Interviewer: Which surface of the target, a DUF2922 domain-containing protein from Bacilli, does this 79-residue minibinder cover?

Target: MKEVLQLSFLTSASKAVHLQIQNPKQPVDPVAVNAAMDAIVGSDIFLFPTGRIIKKVAAKVNTSDTSILTLP

Starting design: QSLRALFRAARSGSDTIILGDDAGRFKNRSFLESIKSREEAARVFAKLRRIFRLLFGDEETERMIAAAWREWDEYRAEQ

Computed backbone of the complex, before any changes:
Amino acid sequence: MKEVLQLSFLTSASKAVHLQIQNPKQPVDPVAVNAAMDAIVGSDIFLFPTGRIIKKVAAKVNTSDTSILTLP
Amino acid sequence: QSLRALFRAARSGSDTIILGDDAGRFKNRSFLESIKSREEAARVFAKLRRIFRLLFGDEETERMIAAAWREWDEYRAEQ
Repeated sequence: MKEVLQLSFLTSASKAVHLQIQNPKQPVDPVAVNAAMDAIVGSDIFLFPTGRIIKKVAAKVNTSDTSILTLP
Repeated sequence: QSLRALFRAARSGSDTIILGDDAGRFKNRSFLESIKSREEAARVFAKLRRIFRLLFGDEETERMIAAAWREWDEYRAEQ
């Protein structure tokens, strides 16, 4: 099982942008994620072609499993 | 004196930055060039450490920050 956390924000040009977090710590704690997103907005570390991150929008966890299918 | 945004999408039009890749995706020349002193690096990496601890946990965060220091030191040595 693989989990990827996608954090979505708006830039100063009002465009949606994302940070994909590979292998986030388990379990994913919504309180910690929210605090991280607030820190990201305040930090001015991330720049996109559409500008700086100014607002958090959403956080999603994508879970995937892969099974190898034995072929005859 | 704002810290310049130090992570950039790889190409024009990209809307996603990927973090937490063990392949050393922290290697971004624009990011390295934007940090002009060790004091500035310490401030930037302290901010990253705070954010990364919330997302990756303490052990993985320290590995990522150590890698960031190595990349910055190597860049500076080339100058």

Designer: It covers a strand edge, a helix face and the loop after that helix. The binder's strand pairs with target H18, Q20 and Q22. Its second helix rests on target A32, A35, A36, A39 and I40, and its N-terminal loop follows target I45, F46 and L47. All structures and binding effects here are predictions, so experiments might show otherwise.

Interviewer: What is your verdict on the binder substitutions D15N/I18R/D22N/R43E?

Designer: Neutral; predicted binding is flat. N15 keeps the aspartate's contact with target V17 and its backbone hydrogen bond to H18, which needs no charge. R18 only grazes target Q22, where isoleucine packed, and binder positions 22 and 43 stay off the interface. The start remains the working design.

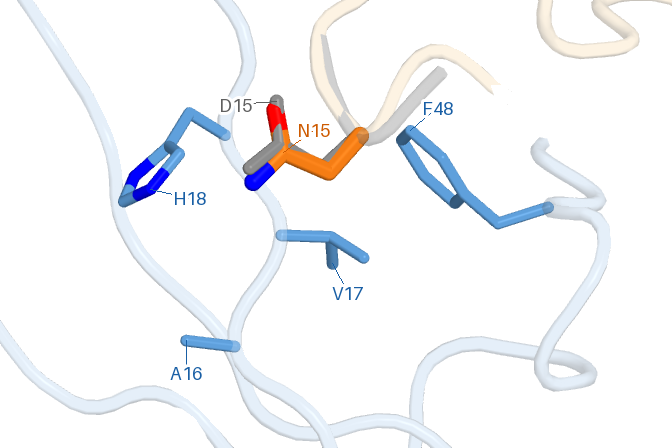
D15N beside target V17 and H18, with the old side chain gray, the new one orange and target residues blue. Dashes in these pictures mark polar contacts in a single prediction; the text counts only contacts that most of the models share.

Interviewer: Does the S12L/L55D mutant bind less well than the working design?

Designer: Yes, far less well in the prediction, with no reliable pose. Binder L55 lay against target L7, I21 and A36, while S12 had no lasting contact. Burying a charge among those nonpolar groups is the likelier cause.

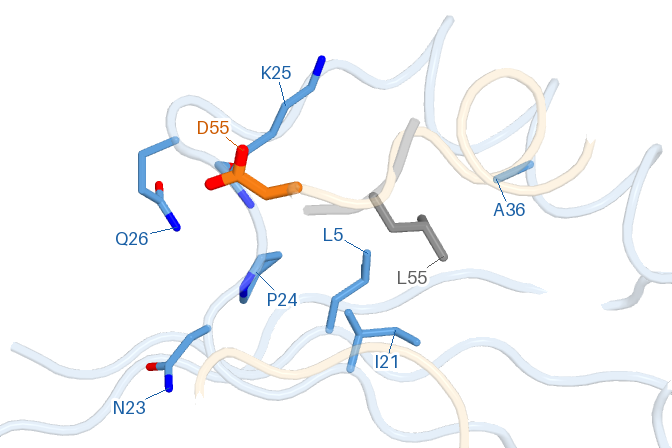
L55D with target I21, K25 and A36.

Interviewer: In which direction does F7L/D15N/D21P/L54F push binding?

Designer: Upward, as modelled, and this becomes the working design. P21 gains a contact with target N23 and may stiffen its own loop. F54 covers target A32, A35 and A36 as leucine did, and such small side chains plausibly leave room for a broad ring. Binder L7 stops packing against target I45 but keeps F46 and its backbone bonds, while N15 behaves like aspartate. No single substitution can take the credit.

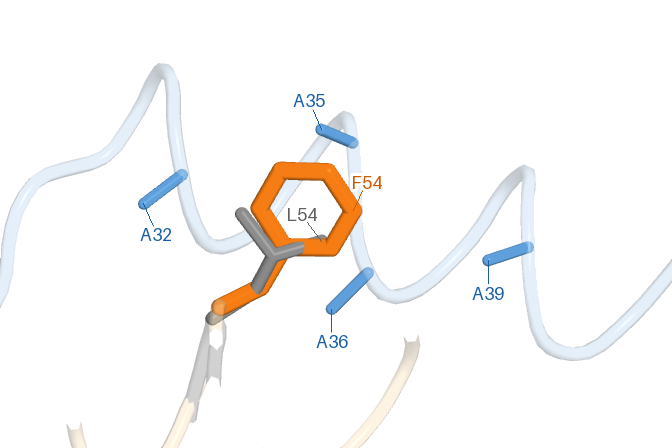
L54F with target A32, A35, A36 and A39.

Interviewer: What's the likely effect of R8I/T16S/I17F/I51Y?

Designer: A large predicted loss. Position 8 leaves target L47, S16 loosens from target H18, and binder L7 loses its backbone bonds to target I45 and L47. F17 and Y51 retain their predecessors' contacts, and Y51 even adds a hydrogen bond to target S43. Their bulk may displace the binder's loop, though losing R8 could also matter.

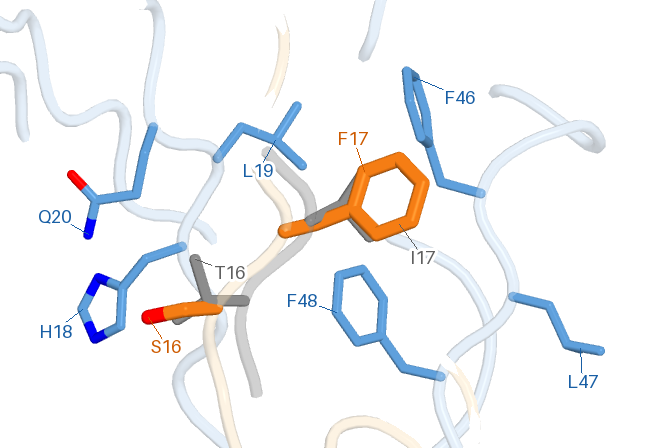
I17F/T16S with target H18, L19, Q20, F46 and F48.

Interviewer: Is L7I/L19M expected to keep, gain or lose binding?

Designer: It is expected to keep it. I7 still touches target F46, M19 still meets target L19, I21 and F46, and both preserve their backbone bonds. Similar hydrophobic side chains seem interchangeable here. Without a gain, the working design stays.

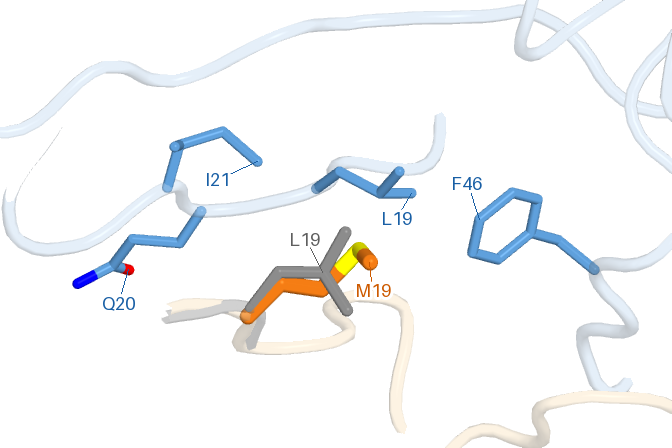
Binder L19M with target L19, I21 and F46.

Interviewer: How would you judge A9V/S12G/I18S/F56Y?

Designer: Neutral; computed binding is level. S18 trades packing on target Q22 for a hydrogen bond to Q20, and Y56 bonds to the backbone of target Q22. Positions 9 and 12 contribute little contact. Binder L7 loses its hold on the target loop, so gains and losses may cancel, and nothing is adopted.

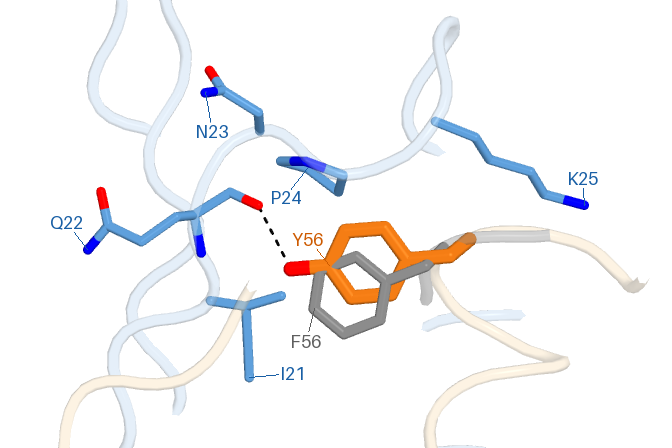
F56Y with target I21, Q22, N23 and P24.

Interviewer: Is R8I/N15G/T16V/K47Y a weaker binder than the working design?

Designer: Yes, it is predicted to be weaker. I8 gives up target L47, and G15, lacking a side chain, loses target V17. Y47 still lies against target S43 and I45 but lacks lysine's hydrogen bond, while V16 keeps target H18. The blame cannot be narrowed to one substitution.

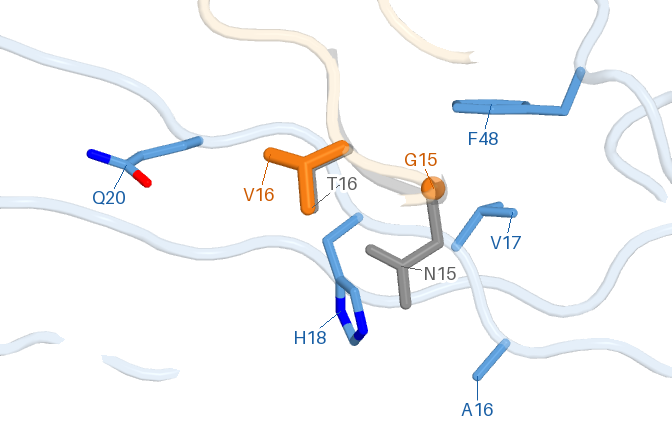
N15G/T16V with target V17, H18 and Q20.

Interviewer: Which way does L6V/N15Q/I17R/F56L move binding?

Designer: Sharply downward in the model, and the pose shifts. I17 paired with the target strand while lying against target L19, F46 and F48; arginine merely brushes Q20. That oily patch probably rejects a charge. V6 and Q15 also lose contact, and L56 keeps only target I21.

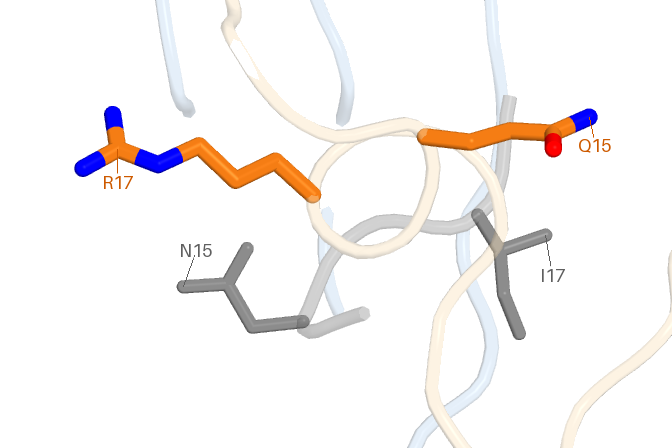
Close-up of binder substitutions I17R/N15Q.

Interviewer: What would N15S/I18V/L19F/L55R probably do?

Designer: Cause a large predicted loss, leaving no dependable pose. Binder L19 and L55 both touched target I21. A ring at 19 might crowd that site, and a charge at 55 would echo the earlier aspartate, but without a pose these remain guesses.

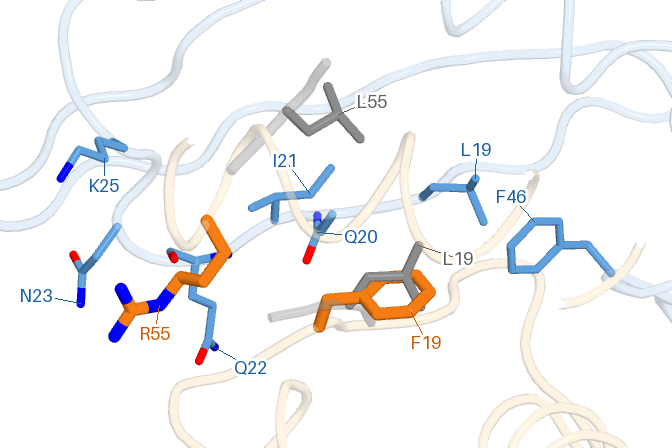
L19F/L55R with target L19, I21, K25 and F46.

Interviewer: Should L6R/V44S keep, gain or lose binding?

Designer: It is predicted to gain, and becomes the working design. R6 still lies along target I45 and L47, and adds a salt bridge to D44 and a hydrogen bond to its backbone. Arginine's long stem and charged tip seem to suit this mixed surface, despite the like charge of target R52 nearby. S44 only skims target I45, though its share isn't isolated.

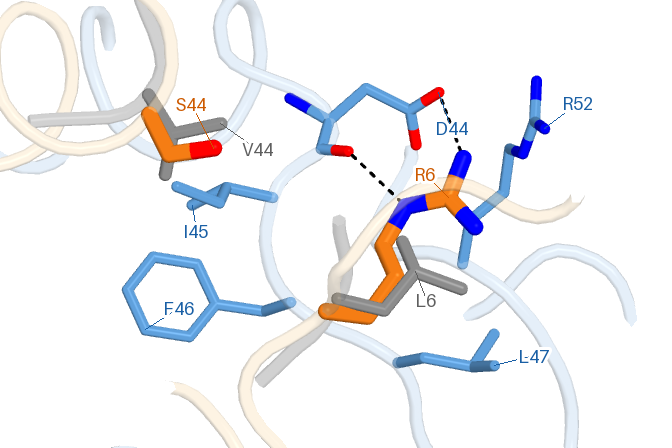
L6R/V44S with target D44, I45, L47 and R52.

Interviewer: What verdict does S12P/K27L get?

Designer: Unfavourable; predicted binding drops. Position 12 stays out of contact, and position 27 loses a faint touch on target Q22. Packing against target D44 passes from binder R6 to R4. These small changes don't clearly explain the loss.

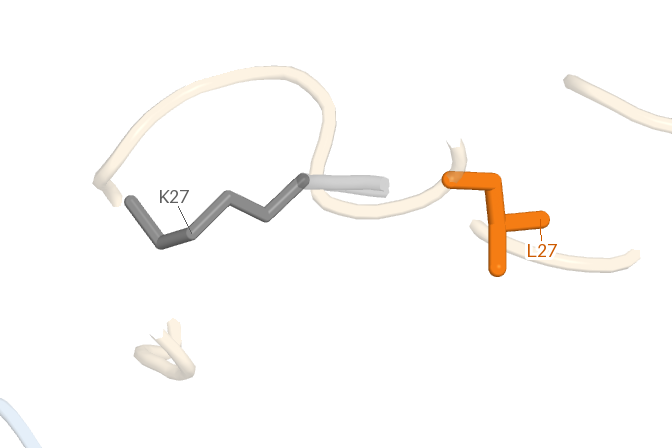
Close-up of binder substitution K27L.

Interviewer: Does I18P/D22G bind less well than the working design?

Designer: No, about as well by prediction, and it isn't carried forward. P18 only grazes target Q20 and Q22, and G22 stays clear. Proline often disrupts strands, but here the pairing bonds come from binder positions 17 and 19, which may explain the tolerance.

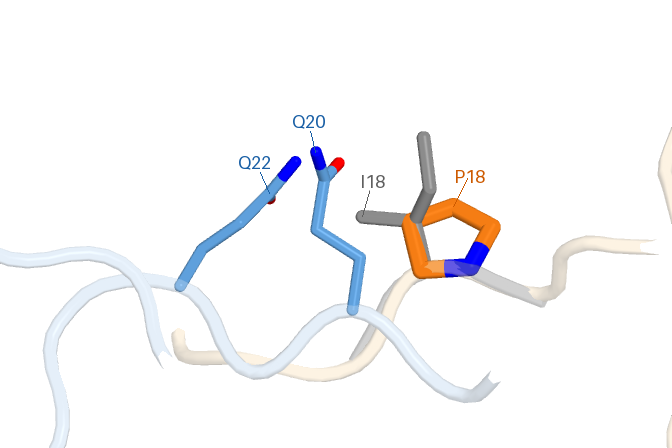
I18P with target Q20 and Q22.

Interviewer: Where does L7F/R29P/S44A/F56Y send binding?

Designer: Downward, as computed. F7 adds contact with target I45, Y56 again bonds to target Q22, and A44 changes little. However, binder P21, F31 and F54 lose target N23, I45 and A32, respectively. P29 makes no steady contact, but a proline could distort the first helix, which carries F31.

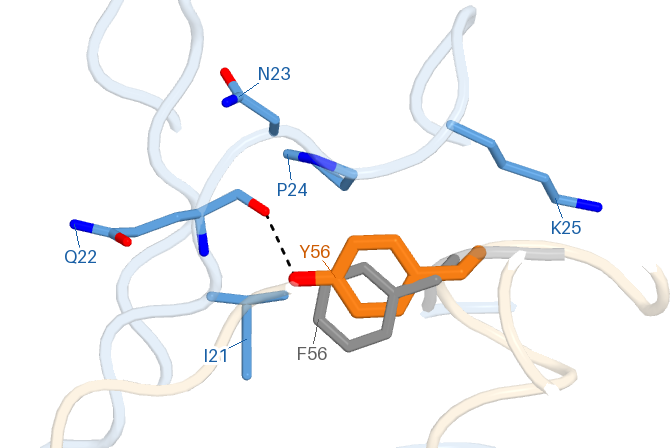
F56Y with target I21, Q22, N23 and P24.

Interviewer: What effect do you expect from R6K/G13M/F54Q/F56L?

Designer: A loss in modelled binding. K6 keeps the charge but none of arginine's contacts. Q54 gains a backbone hydrogen bond to target K25 while leaving A35 and A36, and L56 leaves target N23 and P24. M13 stays marginal. Thinner packing at several sites probably adds up.

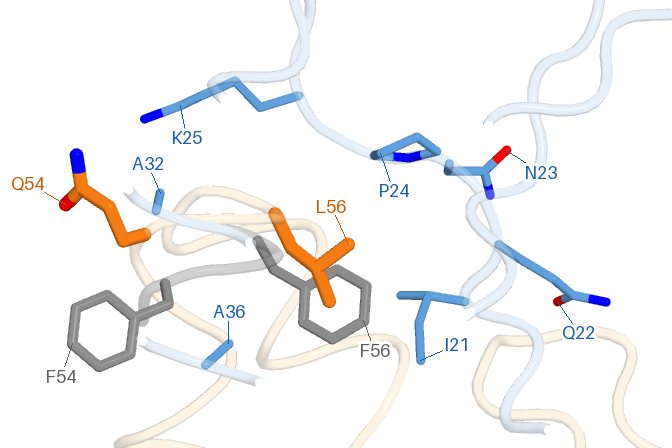
F56L/F54Q with target I21, P24, K25, A32 and A36.

Interviewer: Would S30A/K47L keep binding, gain it or lose it?

Designer: Keep it, the prediction says, so the working design stands. L47 on the binder retains target I45 but drops lysine's contact and hydrogen bond with target S43, suggesting those are dispensable. Position 30 stays outside the interface.

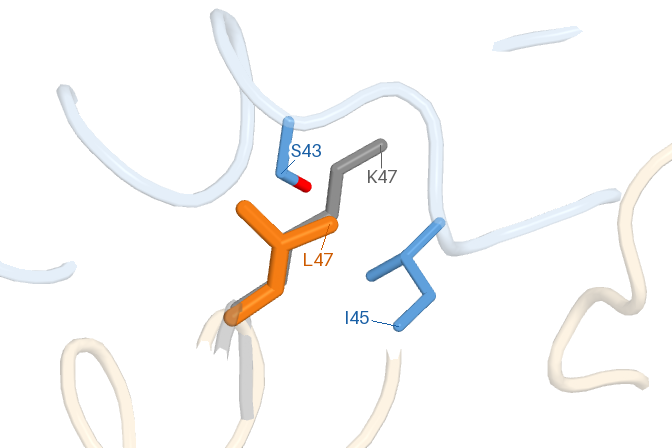
K47L with target S43 and I45.

Interviewer: Your verdict on L7S/L48I/F54D/G57A?

Designer: Strongly unfavourable; predicted binding falls steeply. S7 detaches from the target loop, and binder R6 loses its salt bridge to target D44. D54 hardly reaches the target's alanines, which offer a carboxylate little. I48 keeps target I45, and A57 adds a backbone bond to target N23, apparently too little compensation.

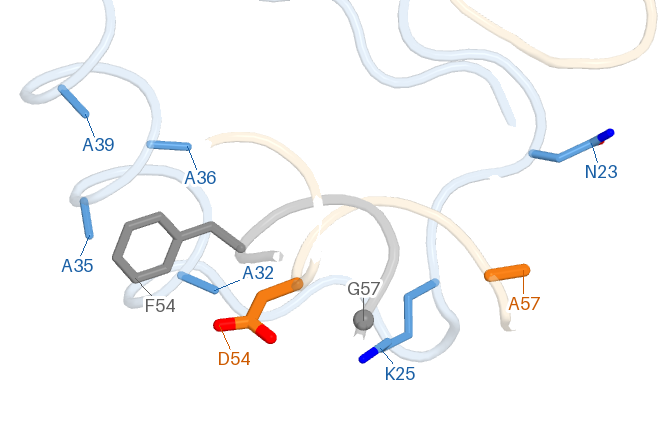
F54D/G57A with target N23, K25, A32, A35 and A36.

Interviewer: Does R8A/K27S bind less well than the working design?

Designer: Yes, far less well, as modelled. A8 scarcely reaches target L47, where arginine packed, and S27 loses a light touch on target Q22. Binder R6 also lets go of target D44. R8 may help seat that loop, but the other mutant replacing K27 also suffers, so either could matter.

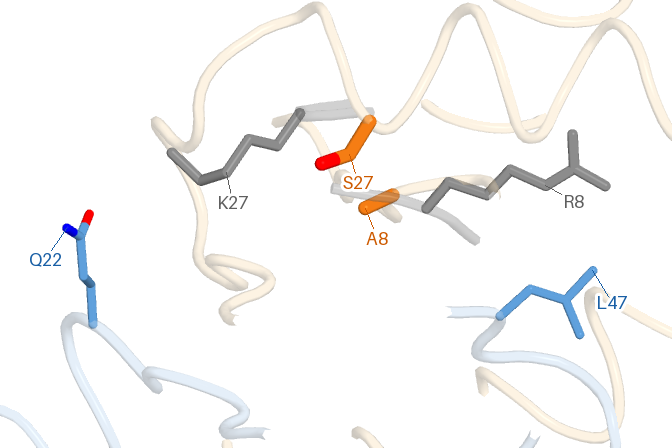
R8A/K27S with target Q22 and L47.

Interviewer: Which design comes out best overall?

Designer: The one carrying L6R/F7L/D15N/D21P/V44S/L54F. It is predicted to bind far better than the start, with a confidently modelled interface.

Final design: QSLRARLRAARSGSNTIILGPDAGRFKNRSFLESIKSREEAARSFAKLRRIFRFLFGDEETERMIAAAWREWDEYRAEQ

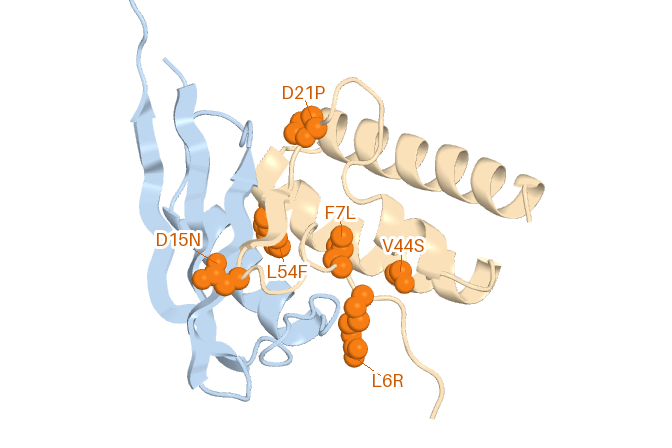
The whole final complex, with the target pale blue, the binder pale orange and side chains that differ from the start as orange spheres.

Interviewer: What does this target want from a binder?

Designer: The predictions favor a paired strand with hydrophobic anchors: isoleucine at binder position 17, and leucine or methionine at 19, facing target L19, I21, F46 and F48. Position 18 is permissive, and 15 accepts aspartate or asparagine.

On the second helix, they favor nonpolar I51, F54 and L55 against the target helix, and a ring at 56 beside target I21 and P24. In the loops, they favor R6 reaching target D44, leucine or isoleucine at 7 against target F46, R8 along target L47, and P21 beside target N23, with binder K27 retained.

They disfavor charges at 17, 54 or 55, a small polar residue at 7, and perhaps proline in the first helix. Because the substitutions come in groups, each preference is an inference, but extra hydrogen bonds repeatedly fail to make up for lost nonpolar packing.